# Shaping a nanobody to a helical face of kynureninase

A protein surface that mixes oily and charged side chains poses two problems at once. A binder must shield the nonpolar groups from water, yet leave no charge buried without a partner. The site considered here is such a surface, a largely helical face of kynureninase from Gammaproteobacteria, and the binder is a nanobody.

Target sequence: MEVGVELQASADMTKVRDKSRRLGELFIQLVETHCEGMGFALASPRDAERRGSQVSFTHEHAYPIMQALIARNIIGDFRAPDILRFGFAPLYVRHVDIWDTVQALADIMTTGEWDKPQYKQRSAVT

Starting nanobody: QVQLQESGGGLVQAGGSLRLSCAASGSHLSEDFMGWYRQAPGKQREFVAISFEEDGLEAGSVKGRFTISRDNAKNTVYLQMNSLEPEDTAVYYCNVMGDDGDYWGQGTQVTVSA

Here is the predicted structure of the unmutated complex.
């Protein structure tokens, strides 16, 4: 009885790790394809074994792009000077969520939404 | 669980066309991502195209020449390859990917002669 529970728990952890790897790989692939030519460059290791559960891209306009994403309830992180960082929790993030995120990112870029003044304001003093 | 059967590969002259097919069998396939990758001798496997629902995206290196399409009633994804060049020579792999797993076909050889 205990052996069966331990085997199931070990299999579940393997599936969770594999899903995390697939989510990250899908995200990288979709950004590099769907947002090709829009100025994104991979800042994380391409090898999933070296990357962990987060994926980072550089962009000249990373801050306002991230603000536009957050305004759409797509929660990522900005790291100065030019990094957009995304984490994918495999227990609740689905592959379709990755697809939808990259579609939103591409829309933000093609419509120029990131260029709005409210997304470029970094300081709370003004 | 999911079994993939690729077909349509072969030898073709530069400038020619091929259509690859990948029939998937198993449960819950209409909600999955289906795609094509390729691996040339001595090179790493490379993304070619991916389809989700009615949408498809092709890699920049083949955009305008290759088109992915999908027939959900047959659980089949297609890769229409036009204007083939010798550098397209590779083993082409079908992939089905989703929240439950990741499945690969055995590959089909495409050889483009000058």
């Amino acid at each position: 009885m205990e052996v069966g529970v331990e085997l199931q728990a070990s299999a579940d952890m393997t599936k969770v790790r594999d899903k995390s790897r697939r989510l990250g790989e899908l995200f990288i692939q979709l950004v590099e394809t769907h947002c090709e030519g829009m100025g994104f460059a991979l800042a994380s290791p391409r090898d999933a074994e070296r990357r962990g559960s987060q994926v980072s891209f550089t962009h000249e306009h990373a801050y306002p792009i991230m603000q536009a994403l957050i305004a759409r309830n797509i929660i990522g992180d900005f790291r100065a000077p030019d990094i957009l960082r995304f984490g994918f929790a495999p227990l609740y993030v689905r592959h379709v969520d990755i697809w939808d995120t990259v579609q939103a990112l591409a829309d933000i870029m093609t419509t120029g939404e990131w260029d709005k003044p409210q997304y470029k304001q970094r300081s709370a003093v003004t | 669980q999911v079994q993939l059967q690729e077909s349509g590969g072969g030898l073709v002259q530069a400038g020619g066309s091929l259509r690859l097919s990948c029939a998937a069998s198993g449960s819950h396939l209409s909600e999955d991502f289906m795609g094509w990758y390729r691996q040339a001798p001595g090179k790493q496997r490379e993304f070619v195209a991916i389809s989700f629902e009615e949408d498809g995206l092709e890699a920049g290196s083949v955009k305008g020449r290759f088109t992915i399409s999908r027939d959900n009633a047959k659980n089949t994804v297609y890769l229409q390859m036009n204007s083939l060049e010798p550098e397209d020579t590779a083993v082409y792999y079908c992939n089905v990917m989703g929240d439950d797993g990741d499945y690969w076909g055995q590959g089909t050889q495409v050889t483009v002669s000058a």

All structures and changes in binding are computed predictions, and none has been checked by measurement. Numbering runs sequentially along each chain rather than following an antibody scheme. Target residues are labelled as such, and all others belong to the binder.

The target presents a nonpolar patch of Leu26, Leu30, Val96 and Trp99, bordered by polar residues including Lys19, Arg22, Gln29, His95 and Asp100. The nanobody meets it with its three binding loops, CDR1 to CDR3, and with framework residues Tyr37 and Phe47. Each design is built on the parent sequence, meaning the best so far.

## 1. Positions 33, 99 and 100

The first design has isoleucine in place of Phe33, proline in place of Asp99 and leucine in place of Asp100. In CDR1, Phe33 rests on target Leu26, His95, Val96 and Trp99. In CDR3, Asp99 forms a salt bridge to target Lys19 and hydrogen bonds to target Arg22 and His95, while Asp100 grazes that arginine.

With these swaps present, the binder's predicted hold loosens greatly, and no reliable pose emerges. Proline has neither a charge nor a backbone NH, so losing Asp99's polar network is one plausible cause.

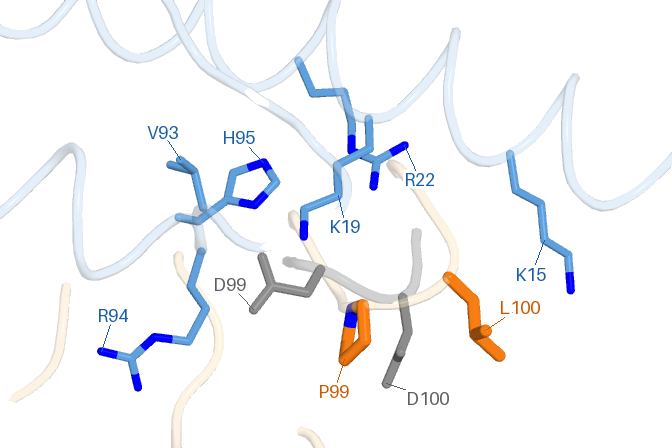
Pro99 and Leu100 overlaid on the parent's pose near target Lys19, Arg22 and His95, with old side chains gray, new ones orange and target residues blue. The close-ups each come from a single predicted structure, whose polar contacts are dashed; only those that persist from model to model count as bonds in the text.

## 2. Positions 52, 57 and 58

CDR2 receives tryptophan in place of Phe52, lysine in place of Leu57 and glutamine in place of Glu58. Phe52 lies against target Val96 and Trp99, Leu57 against target His34 and Trp99, and Glu58 brushes target Thr33.

This variant is expected to bind far less strongly, and its placement is uncertain. Lysine may bring a charge into a spot suited to a neutral chain, and tryptophan may be too bulky.

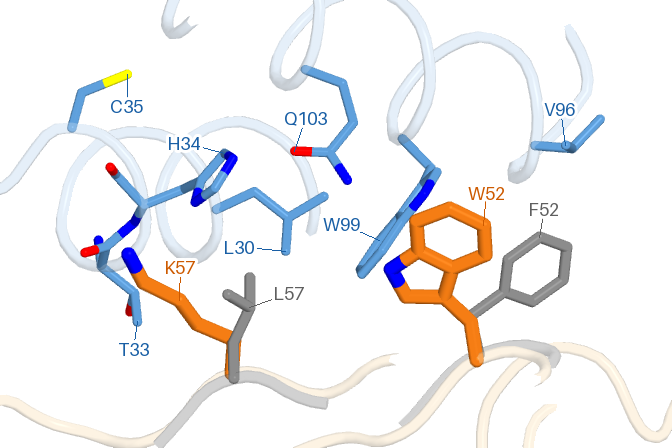
Trp52 and Lys57 overlaid on the parent's pose near target His34, Val96 and Trp99.

## 3. Positions 50, 52, 55 and 57

Here CDR2 has phenylalanine in place of Ile50, tryptophan in place of Phe52, serine in place of Asp55 and isoleucine in place of Leu57. Ile50 skims target Leu26, Gln29 and Leu30, and the other three all contact target Trp99.

The predicted interaction suffers badly, with no dependable pose. Two enlarged side chains could crowd the nonpolar patch.

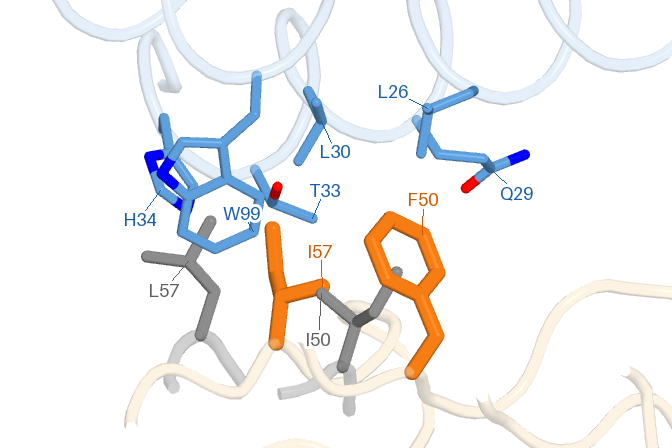
Phe50 and Ile57 with target Leu26, Leu30, His34 and Trp99.

## 4. Positions 52, 57, 98 and 101

This design carries tyrosine in place of Phe52, isoleucine in place of Leu57, phenylalanine in place of Gly98 and leucine in place of Gly101. The first two flank target Trp99. Gly98's backbone hydrogen-bonds to target Arg22, which Gly101 only brushes.

Versus the parent sequence, it is predicted to bind much worse. Tyr52 and Ile57 keep their predecessors' contacts, but Phe98 and Leu101 find no stable partner. Asp99 cedes target Lys19 to the binder's Asp100, Asn95 picks up target Arg22, and Phe33 leaves target Leu26. These shifts suggest that replacing both glycines reshapes CDR3 unfavorably.

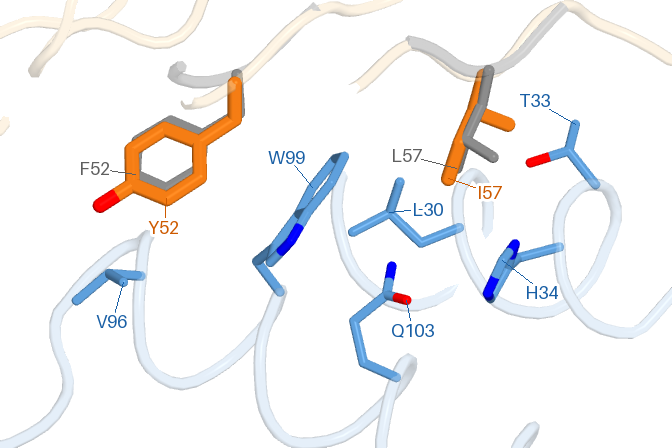
Tyr52 and Ile57 with target His34, Val96 and Trp99.

## 5. Positions 57, 97 and 100

The swaps are arginine in place of Leu57, aspartate in place of Met97 and glutamate in place of Asp100. Leu57 contacts target His34 and Trp99, and Met97 contacts target Arg22, Leu26 and His95. Asp100 is peripheral.

According to the prediction, this variant binds far worse than the parent sequence and has no well-defined pose. Two nonpolar packing residues become charged, and stripping water from those charges is probably costly.

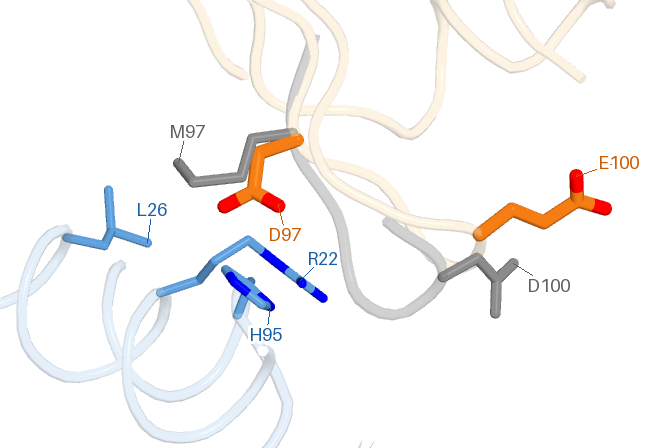
Asp97 and Glu100 overlaid on the parent's pose near target Arg22, Leu26 and His95.

## 6. Positions 33, 55, 57 and 97

This design has leucine in place of Phe33, serine in place of Asp55, methionine in place of Leu57 and tyrosine in place of Met97. The first three old residues surround target Trp99, while Met97 touches target Arg22, Leu26 and His95.

Provided all four swaps are present, the predicted hold tightens. Leu33 and Ser55 preserve the earlier contacts, and Met57 extends its reach to target Leu30 and Thr33. Tyr97 gives up target Arg22 but keeps the other two partners and hydrogen-bonds to target Gln29. Ile50 now packs against target Leu30 and Trp99, although Tyr37 and Asp99 each lose a contact.

Flexible methionine and the smaller leucine may let the nonpolar surfaces fit more closely, but no swap can be credited alone. All four pass into the new parent sequence.

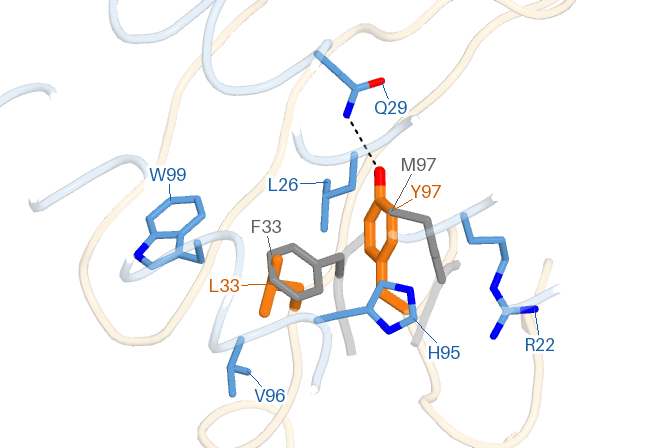
Leu33 and Tyr97 with target Leu26, Gln29, His95, Val96 and Trp99.

## 7. Positions 52, 98 and 102

Next come arginine in place of Phe52, leucine in place of Gly98 and serine in place of Asp102. Phe52 covers target Val96 and Trp99, and the other two engage target Arg22.

The variant is expected to bind about as strongly as its parent. Arg52 retains the packing and adds a salt bridge to target Asp100. Leu98 and Ser102, however, only graze target Arg22, and Tyr97 loses its hydrogen bond. Gains and losses may cancel, and the swaps are not kept.

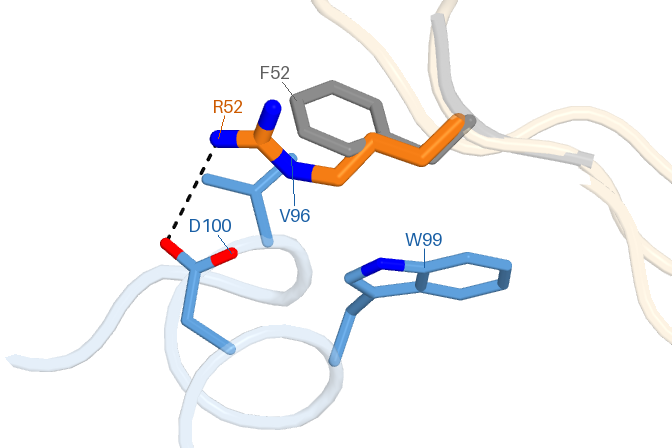
Arg52 with target Val96, Trp99 and Asp100.

## 8. Positions 59, 100 and 102

The binder takes methionine in place of Ala59, serine in place of Asp100 and asparagine in place of Asp102. Ala59 brushes target Thr33, Asp100 has no lasting contact, and Asp102 lies against target Arg22.

The modelled interaction suffers severely, and no trustworthy pose is found. The few contacts involved hardly explain this, though removing two acids may weaken attraction to the target's basic edge.

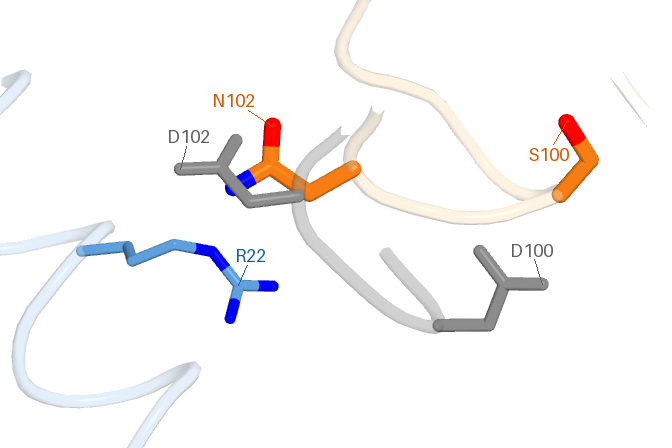
Ser100 and Asn102 overlaid on the parent's pose near target Arg22.

## 9. Positions 31, 33 and 55

This design has alanine in place of Glu31, phenylalanine in place of Leu33 and leucine in place of Ser55. Glu31 skims target Val96, Leu33 sits on target Leu26, His95, Val96 and Trp99, and Ser55 also meets that tryptophan.

Compared with the parent sequence, predicted binding is much worse, and the pose is unresolved. The starting nanobody accommodates Phe33, so any crowding by the ring would depend on its neighbors, such as Leu55 or Tyr97.

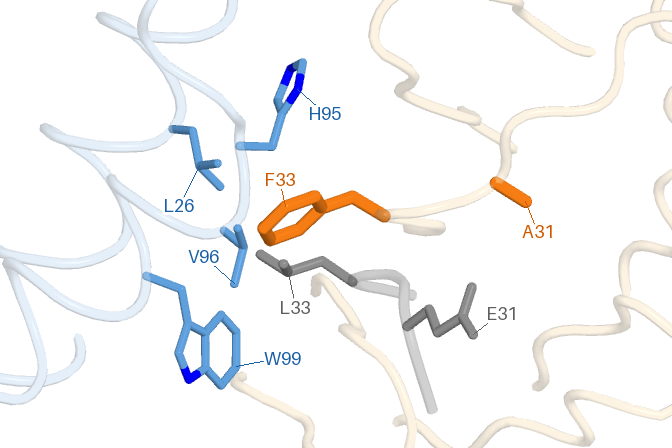
Ala31 and Phe33 with target Leu26, His95, Val96 and Trp99.

## 10. Positions 55, 56, 57 and 102

The swaps are glycine in place of Ser55, serine in place of Gly56, tyrosine in place of Met57 and glutamine in place of Asp102. Ser55 touches target Trp99, as Gly56 does faintly. Met57 spans target Leu30, Thr33, His34 and Trp99, and Asp102 meets target Arg22.

The prediction has this variant binding far worse, and in a different pose. Residues 55 and 56 disengage, Tyr57 moves to target Val96, Trp99 and Asp100, and Gln102 reaches target Gln29 and Thr33. Its new hydrogen bonds apparently cannot repay the loss of the original fit.

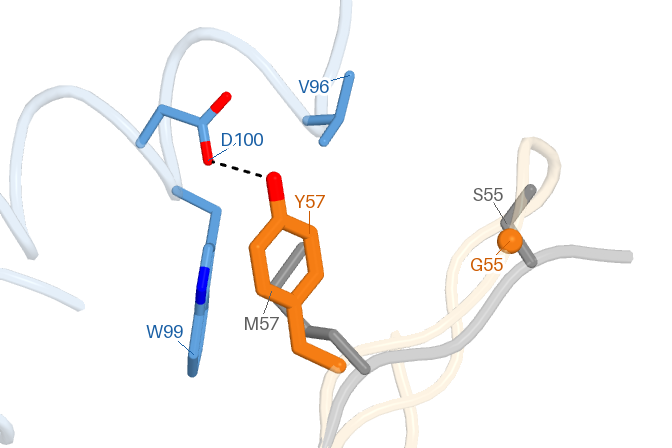
Gly55 and Tyr57 near target Val96, Trp99 and Asp100, with the old binder overlaid on the new pose.

## 11. Positions 55, 99 and 101

Here the binder has asparagine in place of Ser55, tryptophan in place of Asp99 and leucine in place of Gly101. Ser55 contacts target Trp99, and Gly101 grazes target Arg22. Asp99 pairs with target Lys19, touches target Arg94 and hydrogen-bonds to target His95.

Given these swaps, the hold is predicted to loosen. Asn55 keeps its contact, while Leu101 has none. The new tryptophan packs against target Arg94 and makes a backbone hydrogen bond to target Lys19, but the salt bridge is gone. Bulk seems a poor substitute for charge here.

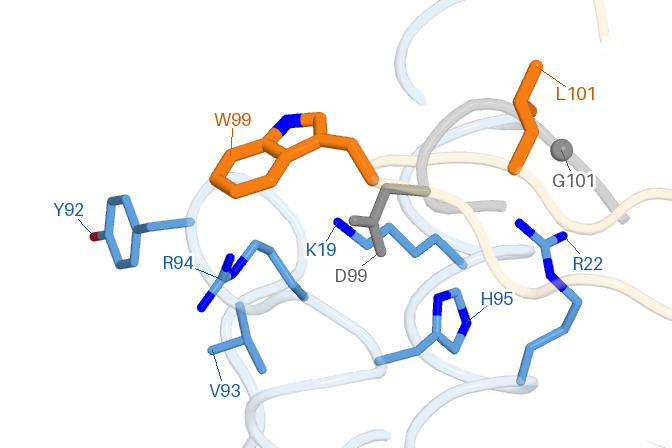
The binder's Trp99 and Leu101 with target Lys19, Arg22, Arg94 and His95.

## 12. Positions 52, 57 and 100

This design has tyrosine in place of Phe52, phenylalanine in place of Met57 and alanine in place of Asp100. The first two pack on either side of target Trp99, with Met57 also reaching target Thr33. Asp100 has no regular partner.

The variant is expected to bind less strongly. Tyr52 keeps the same contacts and Ala100 makes none, but neither Phe57 nor framework Phe47 now meets target Thr33. A rigid ring may follow this surface less well than methionine.

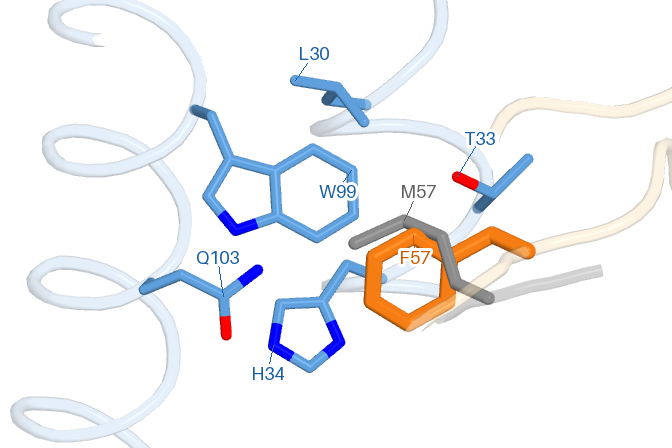
Phe57 with target Leu30, Thr33, His34 and Trp99.

## 13. Positions 33, 52 and 102

The swaps are asparagine in place of Leu33, lysine in place of Phe52 and alanine in place of Asp102. Leu33 and Phe52 both cover target Val96 and Trp99, and Asp102 contacts target Arg22.

The computed interaction suffers greatly. Asn33 and Ala102 make only glancing contacts, and Met57 slips from target Leu30 and Thr33 toward target Gln103. Lys52 bridges to target Asp100 but leaves target Val96. One salt bridge probably cannot offset so much lost packing.

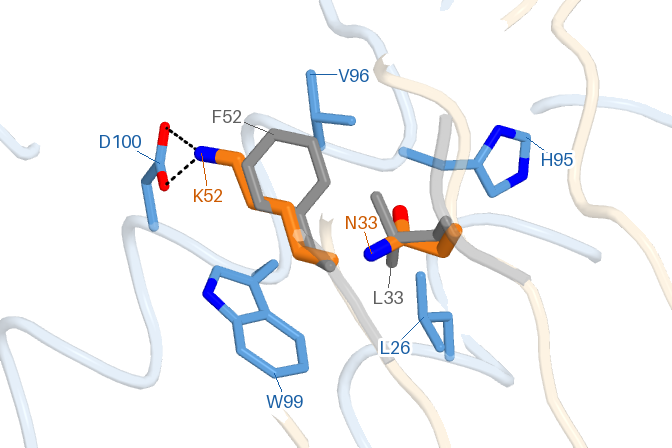
Asn33 and Lys52 with target His95, Val96, Trp99 and Asp100.

## 14. Positions 33, 56, 99 and 101

This design carries isoleucine in place of Leu33, aspartate in place of Gly56, leucine in place of Asp99 and leucine in place of Gly101. Leu33 sits on the nonpolar patch, and Asp99 engages target Lys19, Arg94 and His95. Gly56 and Gly101 brush target Trp99 and Arg22, respectively.

Against the parent sequence, it is predicted to bind far worse. Ile33 misses target Leu26, Asp56 has no partner, Leu99 retains only target Arg94, and Leu101 skims target His95. The binder's Asp100 takes over target Lys19, which suggests a rearranged CDR3 that fails to replace Asp99's network.

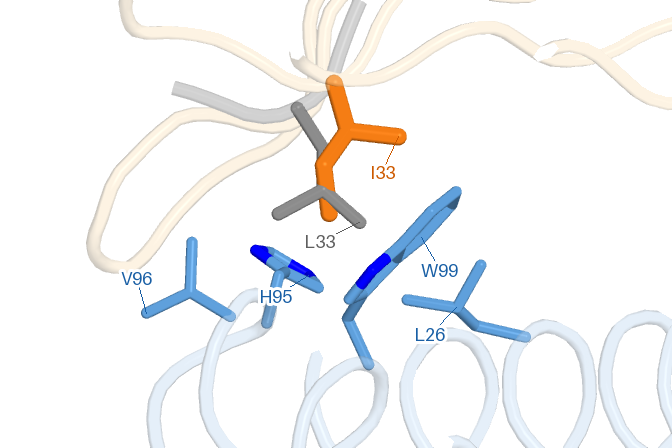
Ile33 with target Leu26, His95, Val96 and Trp99.

## 15. Positions 52, 54 and 58

CDR2 receives arginine in place of Phe52, alanine in place of Glu54 and tyrosine in place of Glu58. Phe52 rests on target Val96 and Trp99, Glu54 has no stable contact, and Glu58 grazes target Thr33.

According to the prediction, this variant binds better than the parent sequence. Arg52 keeps both packing partners and forms a salt bridge to target Asp100, while Ala54 and Tyr58 remain peripheral. Met57 trades target Thr33 for target Val102 and Gln103, Phe47 replaces Ile50 against target Leu30, and Tyr97 loses its hydrogen bond.

Arginine's long chain and flat charged tip can supply packing and ion pairing together. Design 7 has the same bridge without a net gain, so the intact CDR3 or the removal of two glutamates may also matter. All three swaps enter the parent sequence.

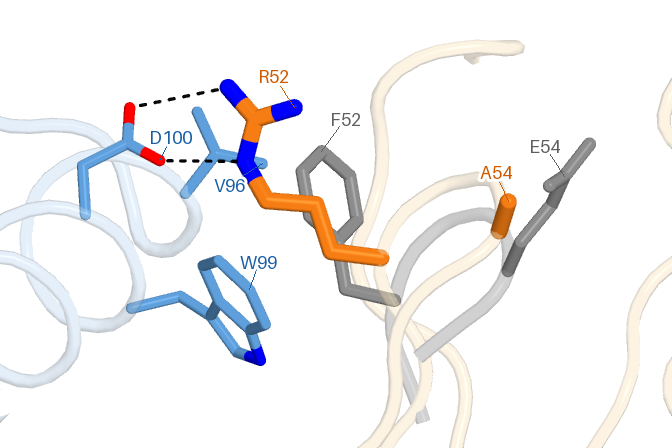
Arg52 and Ala54 with target Val96, Trp99 and Asp100.

## 16. Positions 33, 59, 97 and 101

The swaps are tyrosine in place of Leu33, glycine in place of Ala59, phenylalanine in place of Tyr97 and arginine in place of Gly101. Leu33 contacts target His95, Val96 and Trp99, and Tyr97 contacts target Leu26 and His95. Ala59 and Gly101 brush target Thr33 and Arg22, respectively.

With these swaps, the predicted hold loosens sharply, leaving no credible pose. Tyr33 may crowd the patch, and Arg101 may repel target Arg22.

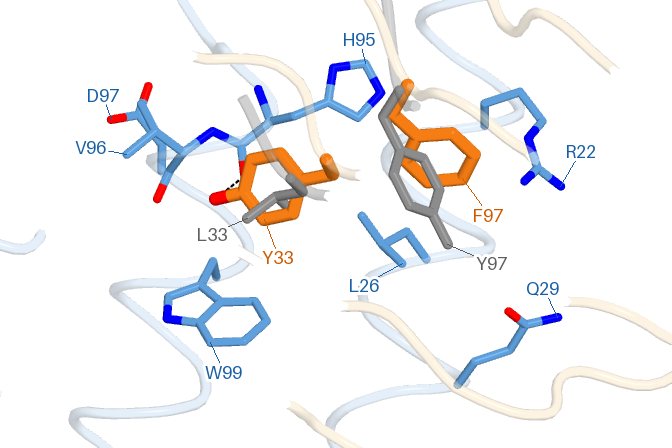
Tyr33 and Phe97 with target Leu26, His95, Val96 and Trp99.

## What the target asks of a binder

The best overall is design 15, which incorporates the swaps of design 6. It has a confidently modelled interface and is predicted to bind far better than the starting nanobody.

Final sequence: QVQLQESGGGLVQAGGSLRLSCAASGSHLSEDLMGWYRQAPGKQREFVAISREASGMYAGSVKGRFTISRDNAKNTVYLQMNSLEPEDTAVYYCNVYGDDGDYWGQGTQVTVSA

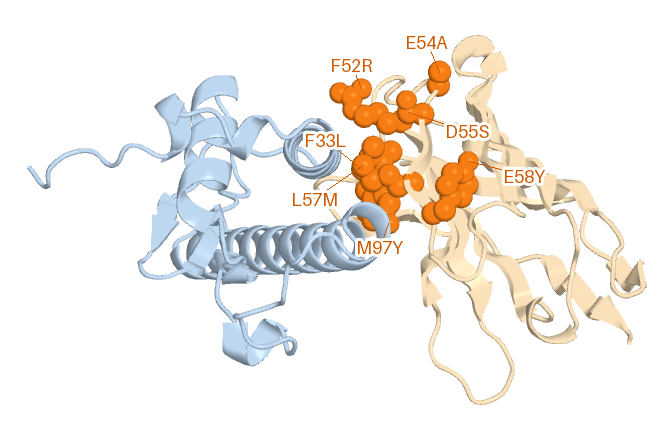
The final complex, with the target pale blue, the binder pale orange and side chains that differ from the start shown as orange spheres.

Because every design changes several residues, preferences at single positions remain inferences. Around target Trp99, the predictions favor leucine at binder position 33, a small serine at 55 and flexible methionine at 57. At 52 they favor arginine, which covers target Val96 and Trp99 while reaching target Asp100. Tyr97 covers target Leu26 and His95, and framework Tyr37 and Phe47 hold the helix bearing target Gln29.

At the basic edge, the predictions favor acids, with Asp99 paired to target Lys19 and Asp102 to target Arg22. They also favor keeping Gly98, whose backbone bonds to that arginine, and Gly101. They weigh against charges at 57 or 97, rings at 57, tryptophan at 52, a polar residue at 33, and bulky replacements for Asp99 or Gly101. The favored binder fits the nonpolar center closely and answers the charges at its rim.